# Side-chain swaps in a minibinder against a bacterial mRNA interferase

The starting design was an 87-residue helical minibinder, modelled with its second and fourth helices against a bacterial mRNA interferase.

Target sequence: MANTSGSSPAVRRGEIWWVDFDPTQGAELRKRRPAVVITADGLNRARRTVVVVPLSSGPQPHPPIVVATPSAGQRSVAVCDQLRAVDKRRLVRNEGRLSGADLISIEEGIRRILAL

Starting binder sequence: SEQLKKLLEIAKNPNASIKELAKVFYNLIFIPDMSIEAYEKAIEIYKGLRKRFKEDGQEIELRWVKNFLSFIEGELKEDKEEEKRNQ

A model of the two together, with the target as the first chain:
Amino acid sequence: MANTSGSSPAVRRGEIWWVDFDPTQGAELRKRRPAVVITADGLNRARRTVVVVPLSSGPQPHPPIVVATPSAGQRSVAVCDQLRAVDKRRLVRNEGRLSGADLISIEEGIRRILAL
Amino acid sequence: SEQLKKLLEIAKNPNASIKELAKVFYNLIFIPDMSIEAYEKAIEIYKGLRKRFKEDGQEIELRWVKNFLSFIEGELKEDKEEEKRNQ
């Protein structure tokens, strides 16, 4: 079932990671962006992929698409409509952790995009 | 496994509302235990969602489902290969 034997670093919900969003081999430029892991720790241990939401410091909050994440910086936002699954191997550097309140805001944004 | 069976029935129901389908997607992304059988059922669910979100013009949901389906298919393939190596 699981192929991890404890040799990979743990990835936890709320952690901010630099993620290599590598679209294809060859001529494509790699894009490295910060993103927050939103999947629960049990999922993160059991699966090869995690679910992330990219963070940015440029946009103004515009819920539900762009929600404020002040625990990652005064101008930090999560771009909720860019939710995506990524392979854990693409998570290259841990940059800290969002507050629980910011995670709730992100999850609320996702639910509102889904009209839930 | 009963949870996945329930989600699949909704995803295959042509009369399910977009709200019901969105709930299926939301619940599915947080299901923790993924045996090979569970992966196979999740793939069926995502394929149903893909069809309906495309038909109904739900562009963000469609993009999410396409991404998630791609990764879960890859995880299943790797789990099957891992199982062979560990025999």

Binder helix 2 lay against the target's hydrophobic C-terminal stretch, around Leu114 and Leu116. Helix 4 ran from that patch, past target residues Asp81 to Ala85, to the loop bearing Arg47 and Arg48. All structures and outcomes here come from computed predictions of the interface, not from measured affinities.

## p.Phe30Tyr and p.Ile31Met

Together, p.Phe30Tyr and p.Ile31Met sharply decreased predicted affinity. Binder Phe30, in helix 2, had rested against target Thr39 and Leu43, while the adjoining loop residue Ile31 grazed Leu43. The candidate could not be placed reliably. An added hydroxyl may be costly to bury there, but neither swap was tested alone.

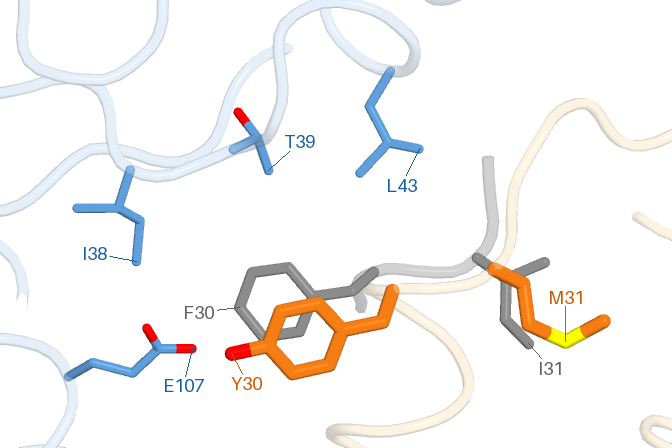
The p.Phe30Tyr and p.Ile31Met swaps on the earlier pose, with old side chains gray, new ones orange, and target Ile38, Thr39, Leu43 and Glu107 blue. These views use one predicted model apiece and draw its polar contacts as dashes; the text counts only contacts that most of the models share.

## p.Ala22Arg

Computed binding fell steeply with p.Ala22Arg. The small helix 2 alanine had sat against target Leu114, and no dependable binding mode emerged with arginine. A long, charged side chain probably fitted poorly beside that leucine.

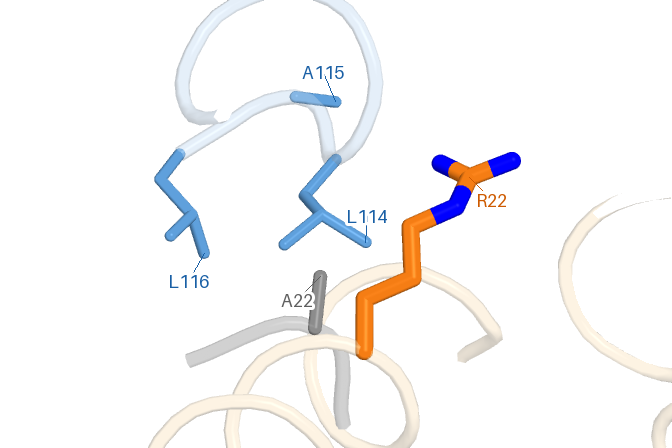
The p.Ala22Arg swap beside target Leu114, Ala115 and Leu116.

## p.Ile36Glu and p.Trp64Thr

Combining p.Ile36Glu with p.Trp64Thr was predicted to weaken binding greatly. Binder Trp64, in helix 4, had hydrogen-bonded to the target's Asp81 backbone and nestled among Leu83, Ile110, Ile113 and Leu114. Binder Ile36, in helix 3, had no consistent target contact. Losing the indole seems the likelier cause, although the candidate's placement was uncertain.

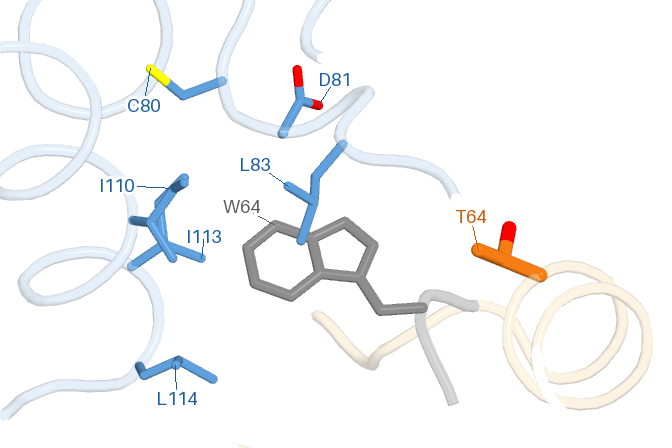
The p.Trp64Thr swap, overlaid on the earlier pose near target Asp81, Leu83 and Ile113.

## p.Ala22Ile

The p.Ala22Ile swap was predicted to destabilize the complex severely. No convincing arrangement replaced alanine's fit against target Leu114. Since a hydrophobic residue fared badly too, size probably mattered at this position, beyond any effect of charge.

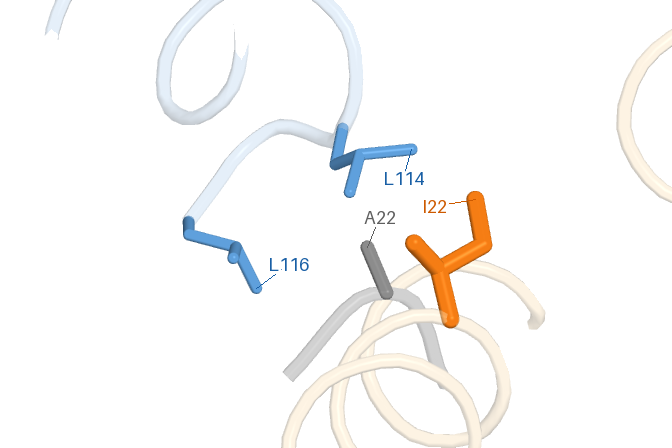
The p.Ala22Ile swap beside target Leu114 and Leu116.

## p.Glu61Val and p.Asp79Ala

With p.Glu61Val and p.Asp79Ala, both in helix 4, predicted affinity increased greatly. Valine kept glutamate's contact with target Leu114, while alanine gave up a salt bridge to target Arg48. Removing a charge from the hydrophobic patch plausibly outweighed that loss, though the swaps were not separated. This candidate became the current lead.

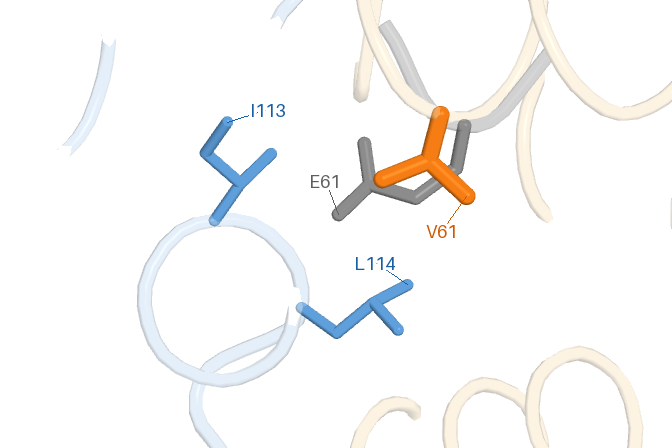
The p.Glu61Val swap near target Ile113 and Leu114.

## p.Phe71Ala

Computed binding went up with p.Phe71Ala, which was carried forward. The helix 4 ring had covered target Thr49, Ala85 and Val86, whereas alanine only brushed Thr49 and Ala85. However, binder Asn67 gained a hydrogen bond to the target's Ala85 backbone, and binder Glu75 gained one to target Thr49, plus a salt bridge to Arg47. Less bulk may have let the helix settle.

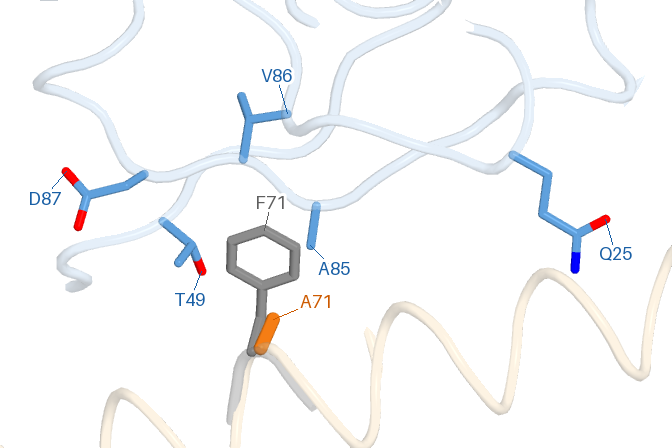
The p.Phe71Ala swap opposite target Thr49, Ala85 and Val86.

## p.Trp64Ile

Predicted affinity decreased with p.Trp64Ile. Isoleucine still met target Asp81 and Leu83, but lost the backbone hydrogen bond and no longer reached Ile110, Ile113 or Leu114. Hydrophobicity alone apparently could not replace the indole's breadth and NH donor.

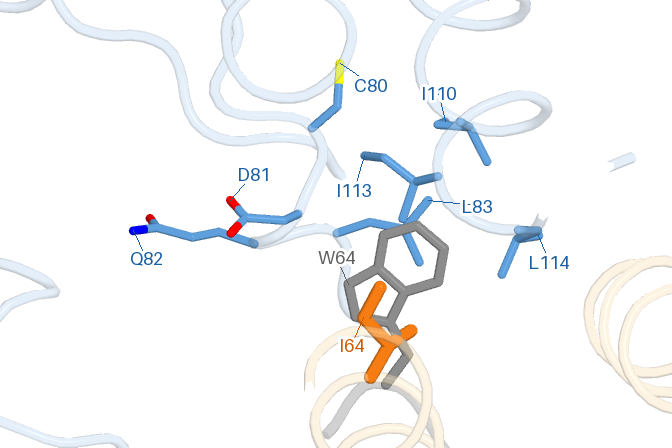
The p.Trp64Ile swap among target Asp81, Leu83, Ile110, Ile113 and Leu114.

## p.Phe68Asp

The p.Phe68Asp candidate showed a large drop in computed binding. This helix 4 phenylalanine had lain across target Val51, Leu83, Arg84 and Ala85. Aspartate offered only a hydrogen bond to the Ala85 backbone, probably poor compensation for lost packing and a charge on a nonpolar surface.

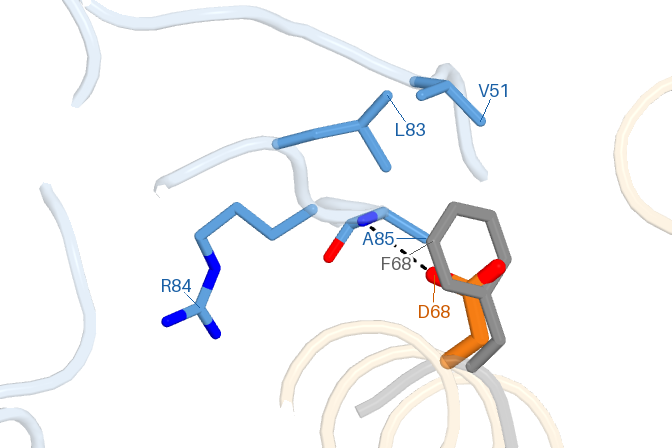
The p.Phe68Asp swap facing target Val51, Leu83, Arg84 and Ala85.

## p.Ala71Ser and p.Glu78Tyr

Pairing p.Ala71Ser with p.Glu78Tyr left predicted affinity about level, so neither was kept. Serine hydrogen-bonded to target Thr49. Further along helix 4, tyrosine still leaned on target Arg48 but surrendered glutamate's salt bridges to Arg48 and Arg89. Gains and losses may have cancelled.

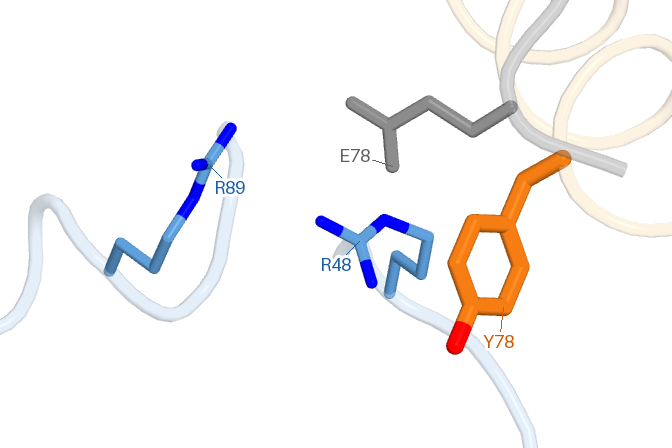
The p.Glu78Tyr swap near target Arg48 and Arg89.

## p.Phe25Trp and p.Phe30Val

Computed binding hardly moved with p.Phe25Trp and p.Phe30Val, and the current lead stood. In helix 2, tryptophan added target Leu83 to the existing Leu114 contact, while valine lost target Thr39 and only skimmed Leu43. Binder Tyr26 also lost packing against target Ile110, Arg111 and Leu114, perhaps offsetting the larger ring's reach.

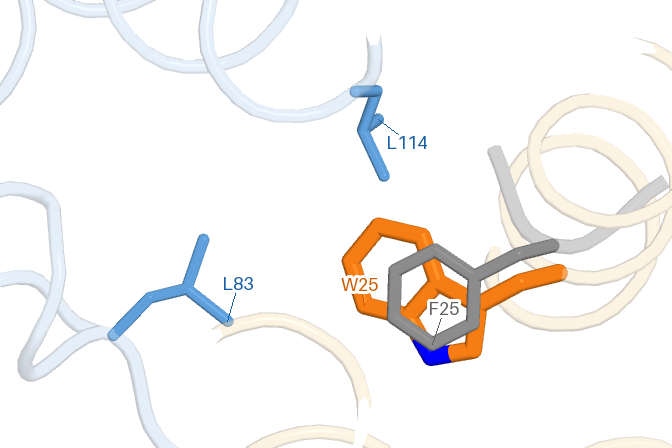
The p.Phe25Trp swap beside target Leu83 and Leu114.

## p.Met34Pro and p.Ile72Thr

The combination of p.Met34Pro and p.Ile72Thr was predicted to strengthen binding and became the current lead. The loop proline kept methionine's contact with target Ala46 but not Arg47, which binder position 72 in helix 4 grazed both before and after. Elsewhere, binder Tyr39 gained a hydrogen bond to target Arg47, and binder Phe30 reached target Ile38. The benefit may have been indirect and cannot be assigned to either swap.

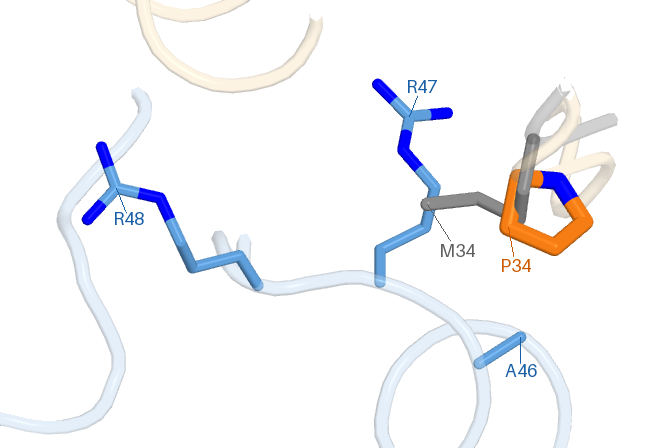
The p.Met34Pro swap by target Ala46, Arg47 and Arg48.

## p.Ala22Arg and p.Trp64Ile

A large decrease in predicted affinity followed p.Ala22Arg with p.Trp64Ile. Arginine hydrogen-bonded to the target backbone at Ile113 and Leu114, but binder positions 19, 22 and 23 lost contact with target Leu116. Of tryptophan's partners, isoleucine retained only Leu83. Each swap had been unfavorable alone, and the new bonds evidently did not rescue them.

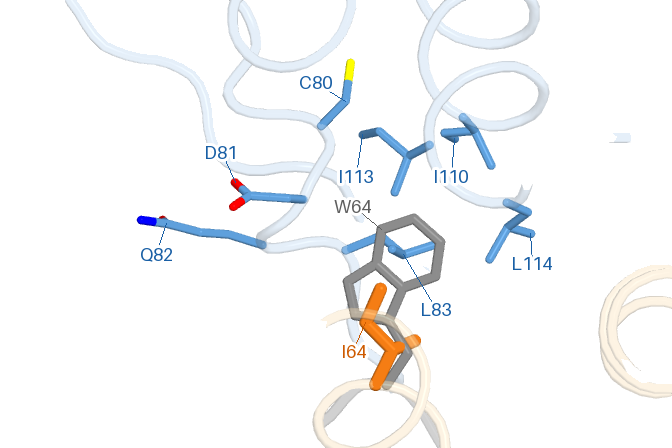
The p.Trp64Ile swap with target Asp81, Leu83, Ile113 and Leu114.

## p.Pro34Ala and p.Val61Ala

Predicted binding was essentially unchanged by p.Pro34Ala and p.Val61Ala, which were not retained. Binder Ala34 preserved the contact with target Ala46, while binder Ala61 only just reached target Leu114. Neither proline's rigidity nor valine's bulk seemed essential.

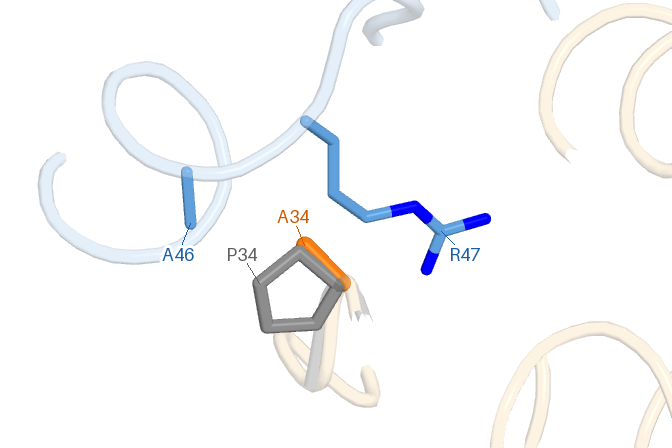
The p.Pro34Ala swap next to target Ala46 and Arg47.

## p.Tyr39Leu and p.Val61Ile

The candidate carrying p.Tyr39Leu and p.Val61Ile roughly matched the current lead in computed binding without replacing it. Leucine, in helix 3, lost tyrosine's hydrogen bond and most of its contact with target Arg47, while isoleucine, like valine, met target Leu114. A new salt bridge from binder Glu82 to target Arg48 may have compensated.

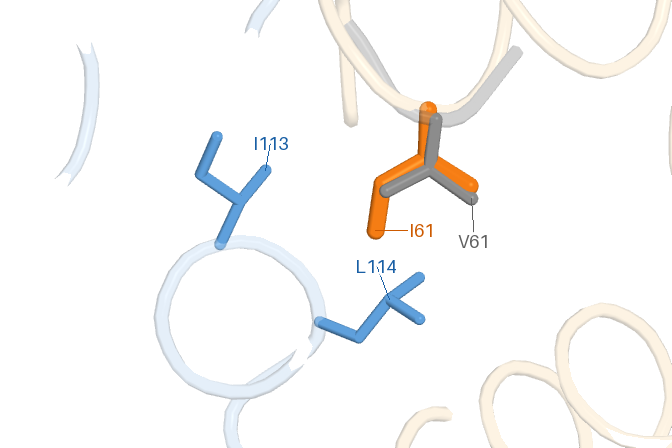
The p.Val61Ile swap near target Ile113 and Leu114.

## p.Lys19Ser and p.Tyr26Phe

Predicted affinity held steady with p.Lys19Ser and p.Tyr26Phe in helix 2, and neither was adopted. Serine loosened the contact with target Leu116. Phenylalanine lost the hydrogen bond to target Arg111 but kept the ring's packing and added Glu107, suggesting that the ring mattered more than its hydroxyl.

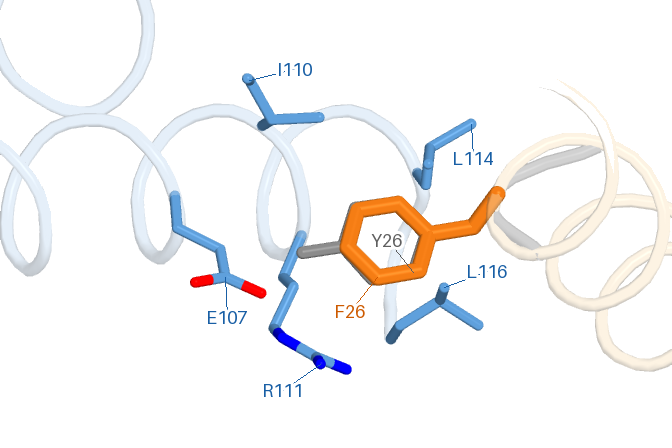
The p.Tyr26Phe swap among target Glu107, Ile110, Arg111, Leu114 and Leu116.

## p.Ile31Arg and p.Thr72Asp

Introducing p.Ile31Arg and p.Thr72Asp was predicted to destabilize the complex. Aspartate turned a glancing contact with target Arg47 into a salt bridge. Binder Arg31 kept its backbone hydrogen bond to that residue but brought a positive charge close to it. Repulsion, together with contacts lost elsewhere, may have outweighed the bridge.

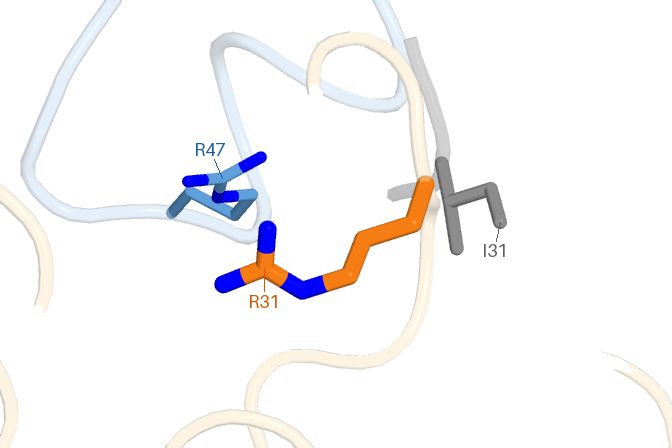
The p.Ile31Arg swap beside target Arg47.

## p.Phe30Met and p.Val61Tyr

No clear change in computed binding came from p.Phe30Met with p.Val61Tyr, so the current lead remained. Methionine made lighter contact with target Ile38 and Thr39. Tyrosine kept target Leu114, added Ile113 and hydrogen-bonded to both backbones. Binder Lys19 and Ala22 lost target Leu116, possibly helping to cancel that gain.

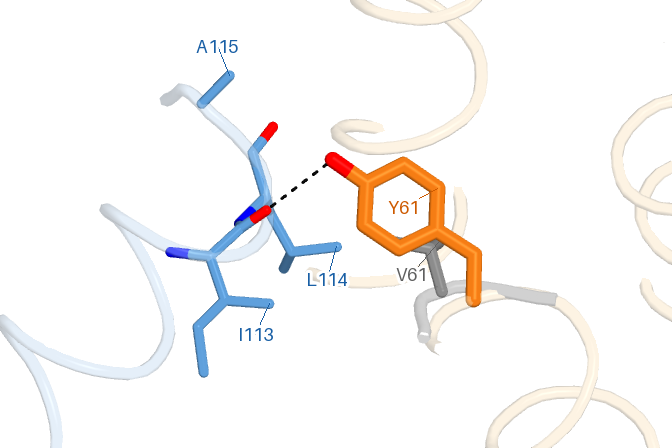
The p.Val61Tyr swap by target Ile113, Leu114 and Ala115.

## The resulting design

The best design overall carried p.Met34Pro, p.Glu61Val, p.Phe71Ala, p.Ile72Thr and p.Asp79Ala. Its interface was confidently modelled, and its predicted binding far exceeded that of the start.

Final binder sequence: SEQLKKLLEIAKNPNASIKELAKVFYNLIFIPDPSIEAYEKAIEIYKGLRKRFKEDGQEIVLRWVKNFLSATEGELKEAKEEEKRNQ

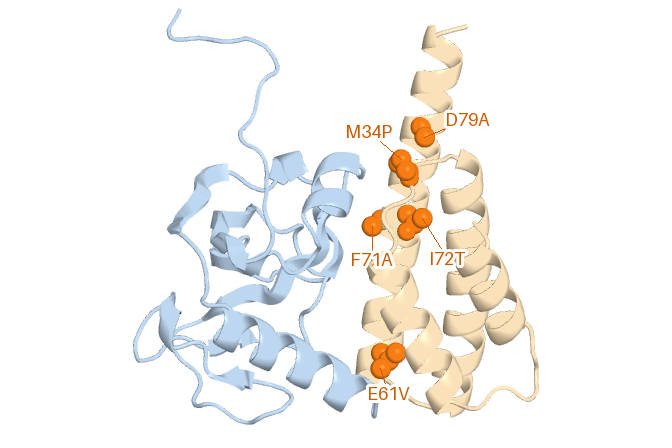
The final complex, with the target pale blue, the binder pale orange and side chains differing from the start as orange spheres.

## What this target wants

The predictions favor an aromatic core on binder helix 4: Trp64 spanning target Leu83 and the C-terminal helix while bonding to the Asp81 backbone, and Phe68 covering target Val51 and Leu83 to Ala85. On helix 2, they favor a small residue at position 22, against target Leu114, and accept tyrosine or phenylalanine at 26.

Around that core, they favor a small side chain at binder position 71 and an uncharged one at 61, where paired swaps tolerated sizes from alanine to tyrosine. Polar contacts complete the modelled interface, with binder Arg63, Asn67 and Glu75 meeting target Asp81, the Ala85 backbone and Arg47 to Thr49, respectively.

The predictions argue against bulk at binder position 22, a smaller residue at 64 and an acid at 68. Less certainly, since the evidence came from paired swaps, they also disfavor tyrosine at 30 and added positive charge beside target Arg47.